Side-chain changes in a minibinder for ribosomal RNA large subunit methyltransferase H

Our target was ribosomal RNA large subunit methyltransferase H, from the Patescibacteria group.

Its sequence: MDIRLICVGRLKENHWSGAQKEYLKRLRPYLRLKVEEVEAEPISRTVPPEESKRRESERLSDRLTDDELIVVLDRRGDRLPSGDFARFLRQEGEPGRRLTFVVGGTTGLSDELLARSQKKISLSEMTFPHELARVILLEQLYRAMTILTGKRYHY

The starting binder: SLREEIRRRLRIVFDDYSNQGGTSAQFIEGLLDIMDGFDDEERDQFYAVLEEVMEEVRAERAAAAQ

The predicted pose of the binder on its target:
């Protein structure tokens, strides 16, 4: 299974970057996973929230192609129980098509990028910092792989 | 309550990492231990409390840097 994760910004704190490395190591036996980062556009006096969202969404869009299945993380997306998420990954990922998960920054994703996606999912009703959203997604991918293989979720 | 228990355990994990020089592997293991056996609703509570604790830790670090 070929999965690509495109995110806005870097993980600046060691515990988040360490968590990402640990999940990537644990996922390696189950799937090919690549994490890509685009530059964040922080909100400032000269960069209002809508401009930040527009610029970040363009950077994400420039990395996407039409031959991949685009899954965006958005609060308004489908809340999938872990079993349903696992089935989604099997059904859409096993034909050899790349699944690309898109994680926006603080301002979210533009309507244009959302309209381009084939699936919108929600991790929670709450707004998360990009570090937490990325780690939660990685944790949910790992949980899904353990469900699909029958392996118990332990460590 | 479950929420209060999660919060208590998360504070220990963050304090161990920040104050005692814990490793990233120990940090992630601590998080996984809290979630062990949680259903999807319990995990939602976990993520909610985790966000709150993260904000508290960031505020504490900012105050200590002054």

All structures and binding effects here were computed, and experiments might show something different.

With A to W at position 48, in its third helix, the binder was predicted to grip the target about the same. Neither version settled into a reliable pose, so we had no contacts to compare. The starting sequence remained the incumbent, our best design so far.

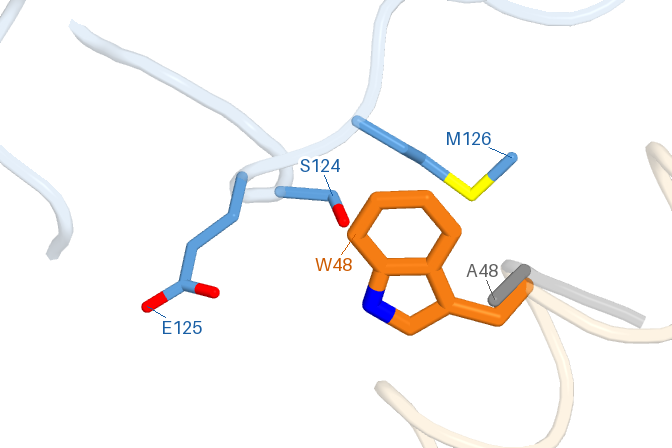
A to W at position 48 near target S124, E125 and M126, with the old side chain gray, the new one orange and target residues blue. These views use one predicted model apiece and draw its polar contacts as dashes; the text counts only contacts that most of the models share.

The next design carried S to D at position 24, in the second helix, and predicted affinity rose. A definite pose appeared, with D24 resting against target G18 and forming a salt bridge to target K21. That charge pairing, unavailable to serine, may have helped locate the helix. This became the incumbent.

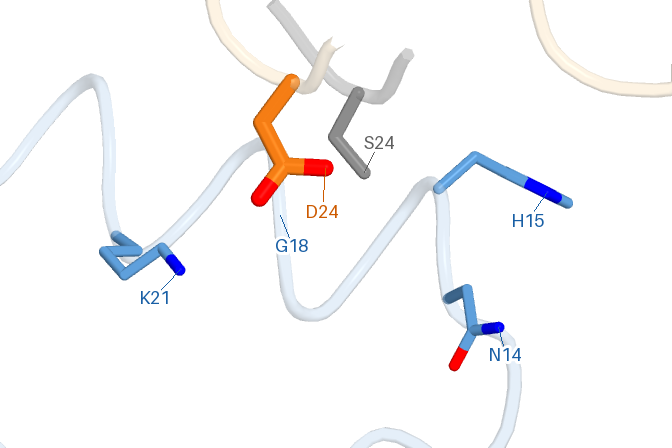
S to D at position 24, with target G18 and K21.

For R to E at position 58, in the third helix, the computed verdict was a loss. Arginine had formed a salt bridge with target E13, and with glutamate the pose became uncertain. Placing one acid beside another probably caused repulsion, and R58 stayed.

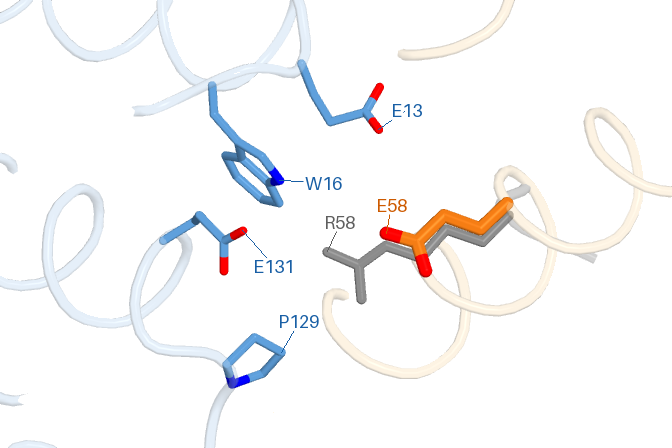
R to E at position 58, with target E13 and W16.

With I to V at position 28 and M to L at position 35, both in the second helix, the binder was predicted to grip far better. Valine kept isoleucine's contacts with target A19, E22, Y23 and R26, and leucine lay against target E139 as methionine had. Elsewhere, binder L32 gained contact with target R26 and Y142, and binder Y47 now packed against target E139. The more compact side chains may have let the helix seat better, though we could not separate their contributions. Both were carried forward.

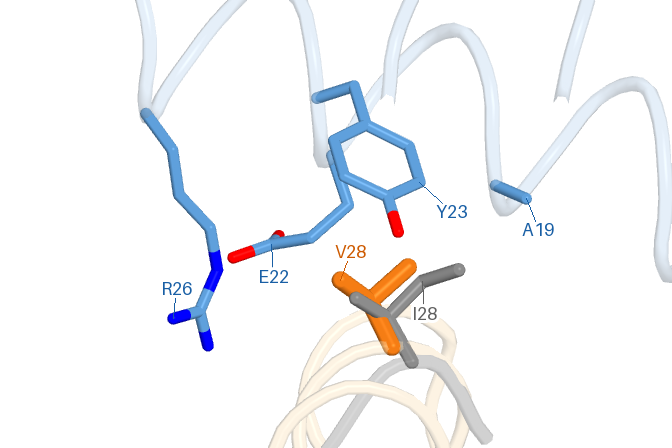
I to V at position 28, with target A19, E22, Y23 and R26.

Another design combined F to L at position 14 with Y to F at position 47, and predicted affinity fell far below the incumbent's. F14, in the first helix, had rested against target H15 and W16. Y47, in the third, had packed against target F128, I136 and E139, and hydrogen-bonded to that glutamate. No reliable pose survived. Losing the ring at 14, the hydroxyl at 47, or both could have been responsible.

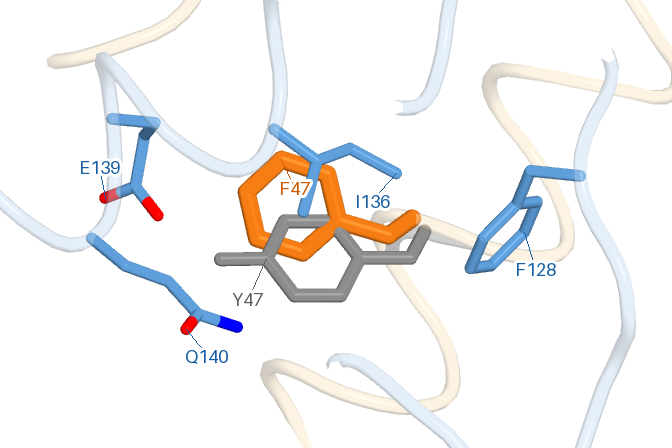
Y to F at position 47, laid onto the incumbent's pose, with target F128, I136 and E139.

For A to G at position 25 together with E to L at position 51, the computed verdict was neutral. Position 25, in the second helix, only grazed target E22 and R26 either way. In the third helix, leucine kept glutamate's contacts with target F128, P129 and L132 and added M126, while binder Y47 lost its packing against target E139. A greasy residue might seem suited to that patch, but the pair brought no net benefit and was not kept.

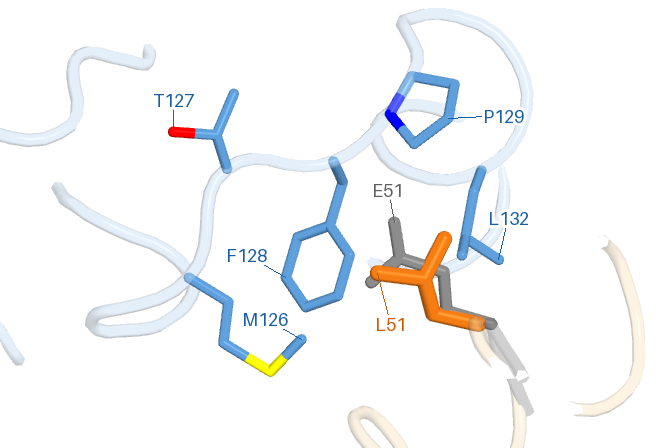
E to L at position 51, with target M126, F128, P129 and L132.

With F to T at position 27, in the second helix, the modelled grip was far worse. Phenylalanine had covered target H15, W16 and A19, and threonine left the binder without a dependable pose. A small polar side chain probably could not replace a broad ring against that largely aromatic surface.

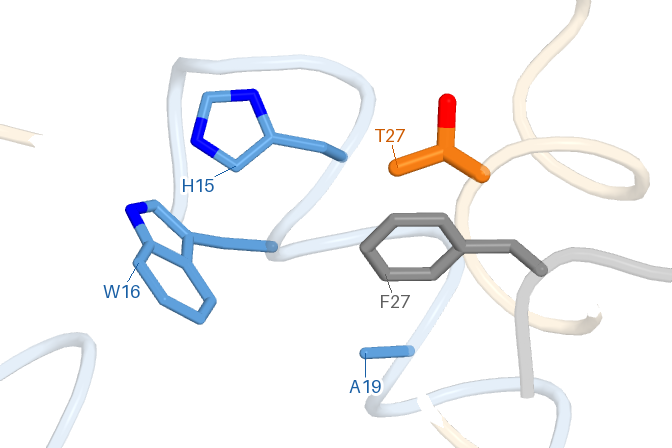
F to T at position 27, with target H15, W16 and A19.

The design with D to L at position 24 had a much lower predicted affinity than the incumbent. By then D24 lay against target G18 without its earlier salt bridge, so we could not simply blame a broken charge pair. Leucine left the pose unresolved, perhaps because this spot near target K21 suited a short acid better than a bulkier hydrophobic group.

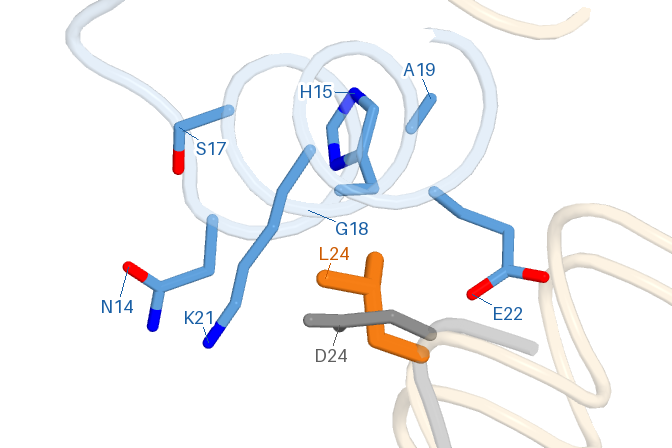
D to L at position 24, laid onto the incumbent's pose, with target G18 and K21.

Then came L to T at position 35, a predicted loss. Leucine had packed against target E139, whereas threonine only brushed E139 and R143. Binder L32, Y47 and R58 also lost packing against target R26, E139 and E13, respectively. Threonine was probably too short and polar to fill the space, and L35 stayed.

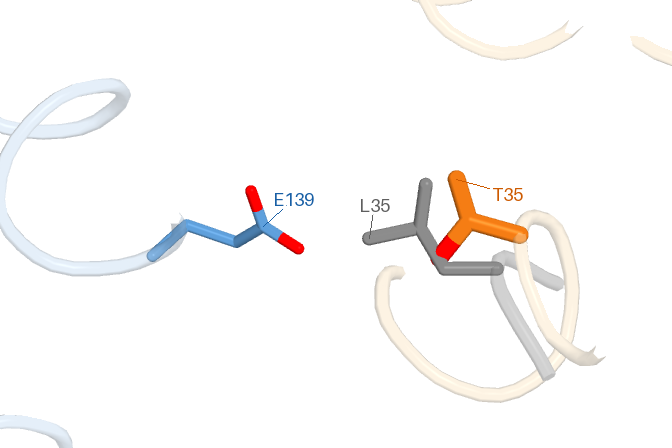
L to T at position 35, with target E139.

With F to L at position 27 and F to V at position 38, the binder was expected to hold the target far more weakly. F27 had lain against target H15, W16 and A19, while F38, in the loop before the third helix, had made a backbone hydrogen bond to target R143. The new design could not be placed reliably. That fitted a need for the ring at 27, although valine might also have disturbed the loop.

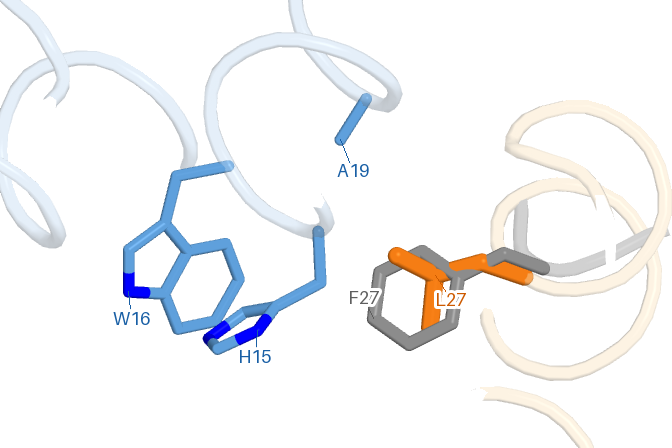
F to L at position 27, laid onto the incumbent's pose, with target H15, W16 and A19.

The next design paired D to N at position 40 with L to M at position 50, both in the third helix, and predicted affinity dropped sharply. D40 had touched target P81 and hydrogen-bonded to both the backbone and side chain of target S82, while asparagine lay against target R143 and I147 instead. L50 had packed against target W16 and L132, but methionine scarcely reached target F128. Binder R43 gained a salt bridge to target E139, yet binder F14 and F27 lost target W16, and binder Y17 lost target N14. This suggested that the whole binder had shifted, and either change could have caused it.

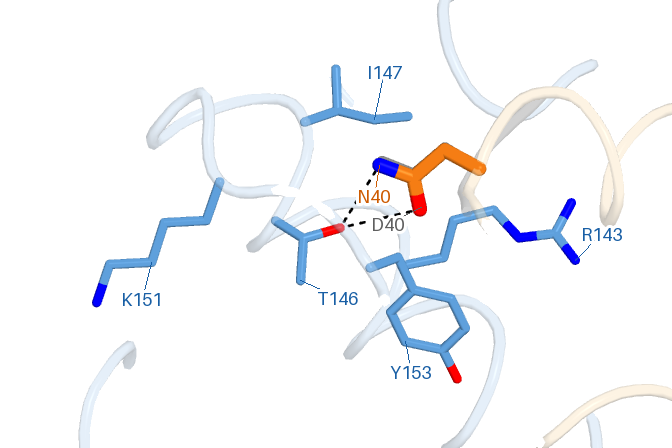
D to N at position 40, with the old binder laid onto the new pose beside target R143 and I147.

For D to K at position 39, in the loop, the computed verdict was a large loss. Aspartate had only skimmed target R143, and lysine found no lasting partner. Binder F27, V28 and L32 lost contact with target W16, R26 and Y142, respectively. Repulsion between lysine and the target arginine was a plausible cause, since charges can interact without close packing.

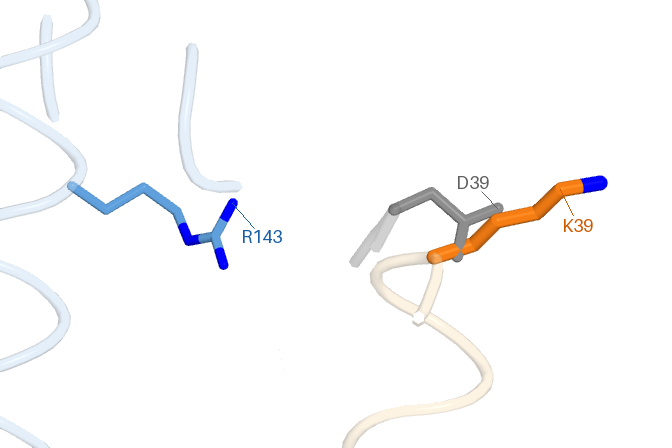
D to K at position 39, with target R143.

With M to G at position 54, in the third helix, the binder was predicted to grip far better. Methionine had packed against target W16 and L132, whereas glycine made only glancing contact with target H15 and W16. Binder V57 gained target H15, while binder Y17, F27 and L32 lost packing against target N14, W16 and R26, respectively. These contacts did not readily explain the gain, and glycine usually destabilizes a helix. Perhaps removing the side chain relieved crowding around target W16. This became the incumbent.

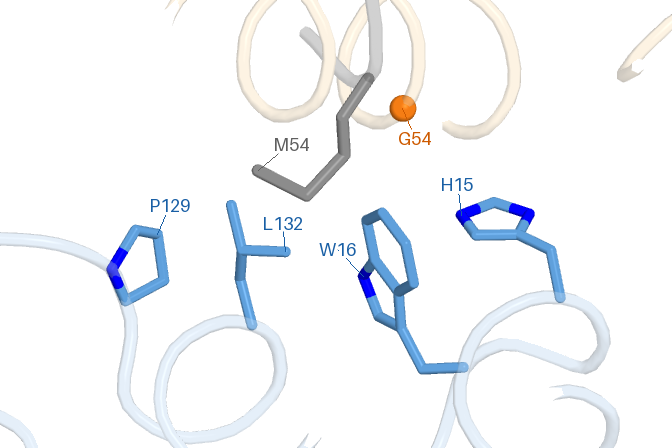
M to G at position 54, with target H15, W16 and L132.

In the design with Y to Q at position 47, predicted affinity fell steeply. Tyrosine had rested against target F128 and I136 while hydrogen-bonding to target E139, and glutamine gave no trustworthy pose. Glutamine can form hydrogen bonds too, so the missing ingredient was probably the ring's packing surface or its reach.

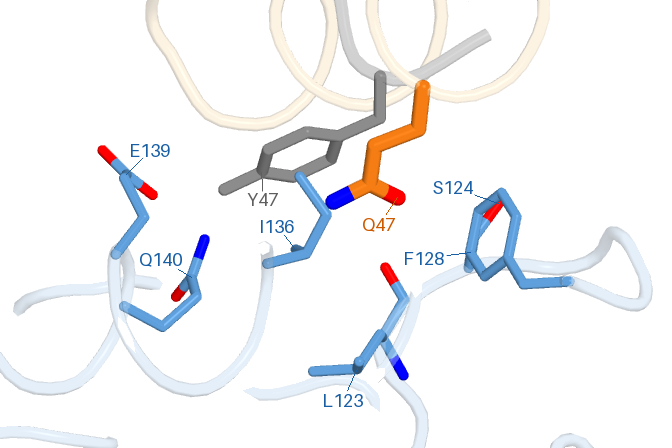
Y to Q at position 47, with target F128, I136 and E139.

For E to D at position 29, in the second helix, the prediction came out neutral. Both acids formed a salt bridge with target R26, suggesting that either length would serve. The backbone of binder A25 gained a hydrogen bond to target R26, while that of binder F38 lost its bond to target R143. The incumbent kept E29.

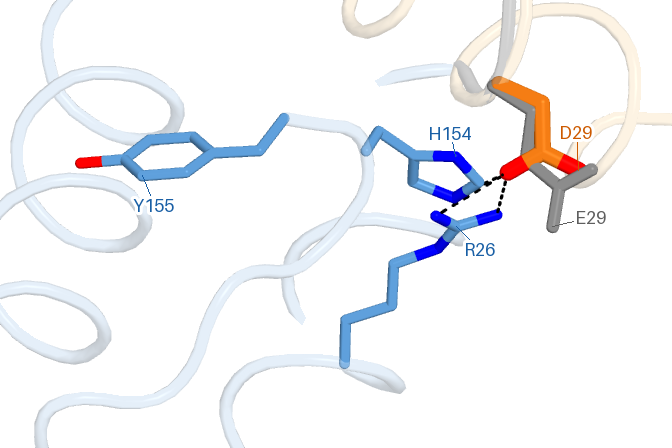
E to D at position 29, with target R26, H154 and Y155.

With R to K at position 58, the modelled grip was about the same. Lysine preserved the positive charge and lay against target E13, as arginine did in the incumbent. Binder L32 picked up a contact with target H154 to no evident advantage, and the change was not kept.

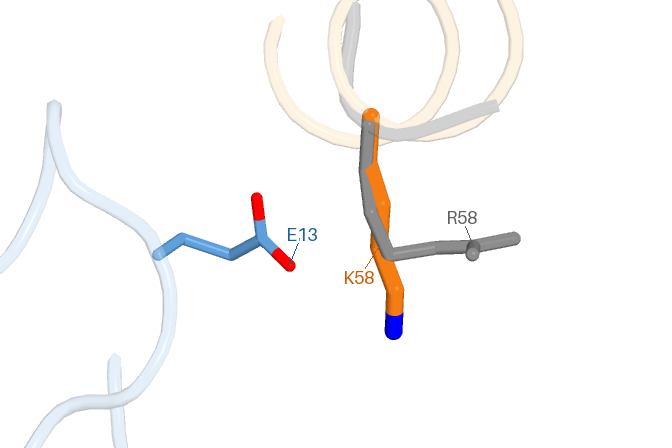
R to K at position 58, with target E13.

The design with R to V at position 58 matched the incumbent in predicted affinity. Valine also touched target E13, so a positive charge seemed dispensable here. The earlier loss with glutamate, though on a different background, therefore looked more like repulsion than a missing salt bridge. R58 stayed.

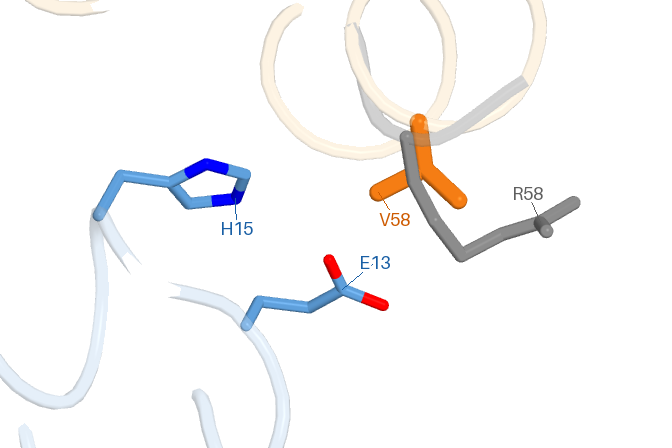
R to V at position 58, with target E13 and H15.

The best design overall thus carried S to D at position 24, I to V at position 28, M to L at position 35 and M to G at position 54. It had a well-defined modelled interface and was predicted to bind far better than the start.

Its sequence: SLREEIRRRLRIVFDDYSNQGGTDAQFVEGLLDILDGFDDEERDQFYAVLEEVGEEVRAERAAAAQ

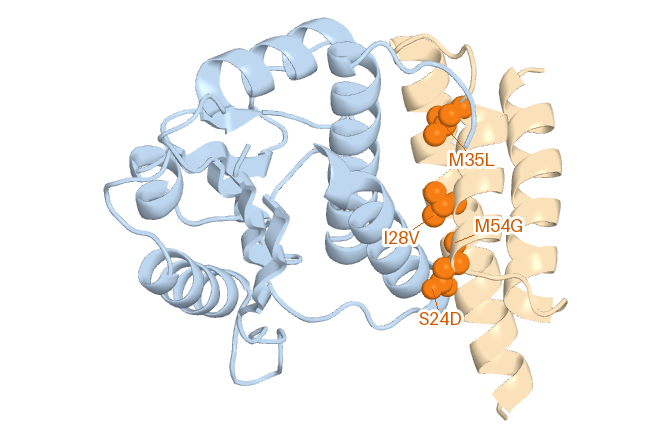
The whole final complex, with the target pale blue, the binder pale orange and side chains that differ from the start as orange spheres.

So what did this target want from a binder? The predictions favored aromatic side chains on two patches: binder F27 against target H15 and A19, and binder Y47 against target F128 and I136, with its hydroxyl reaching E139. Binder F14 and L50 covered target W16, and binder D40 hydrogen-bonded to target S82, although these three were only changed alongside other positions. The predictions also favored a short acid at binder position 24, the compact hydrophobic pair V28 and L35, and glycine over methionine at 54. Either acid served at 29, and arginine, lysine or valine at 58.

They argued against threonine at 27 or 35, glutamine at 47 and leucine at 24. They also disfavored charge reversals that brought like charges together, namely lysine at 39 near target R143 and glutamate at 58 near target E13.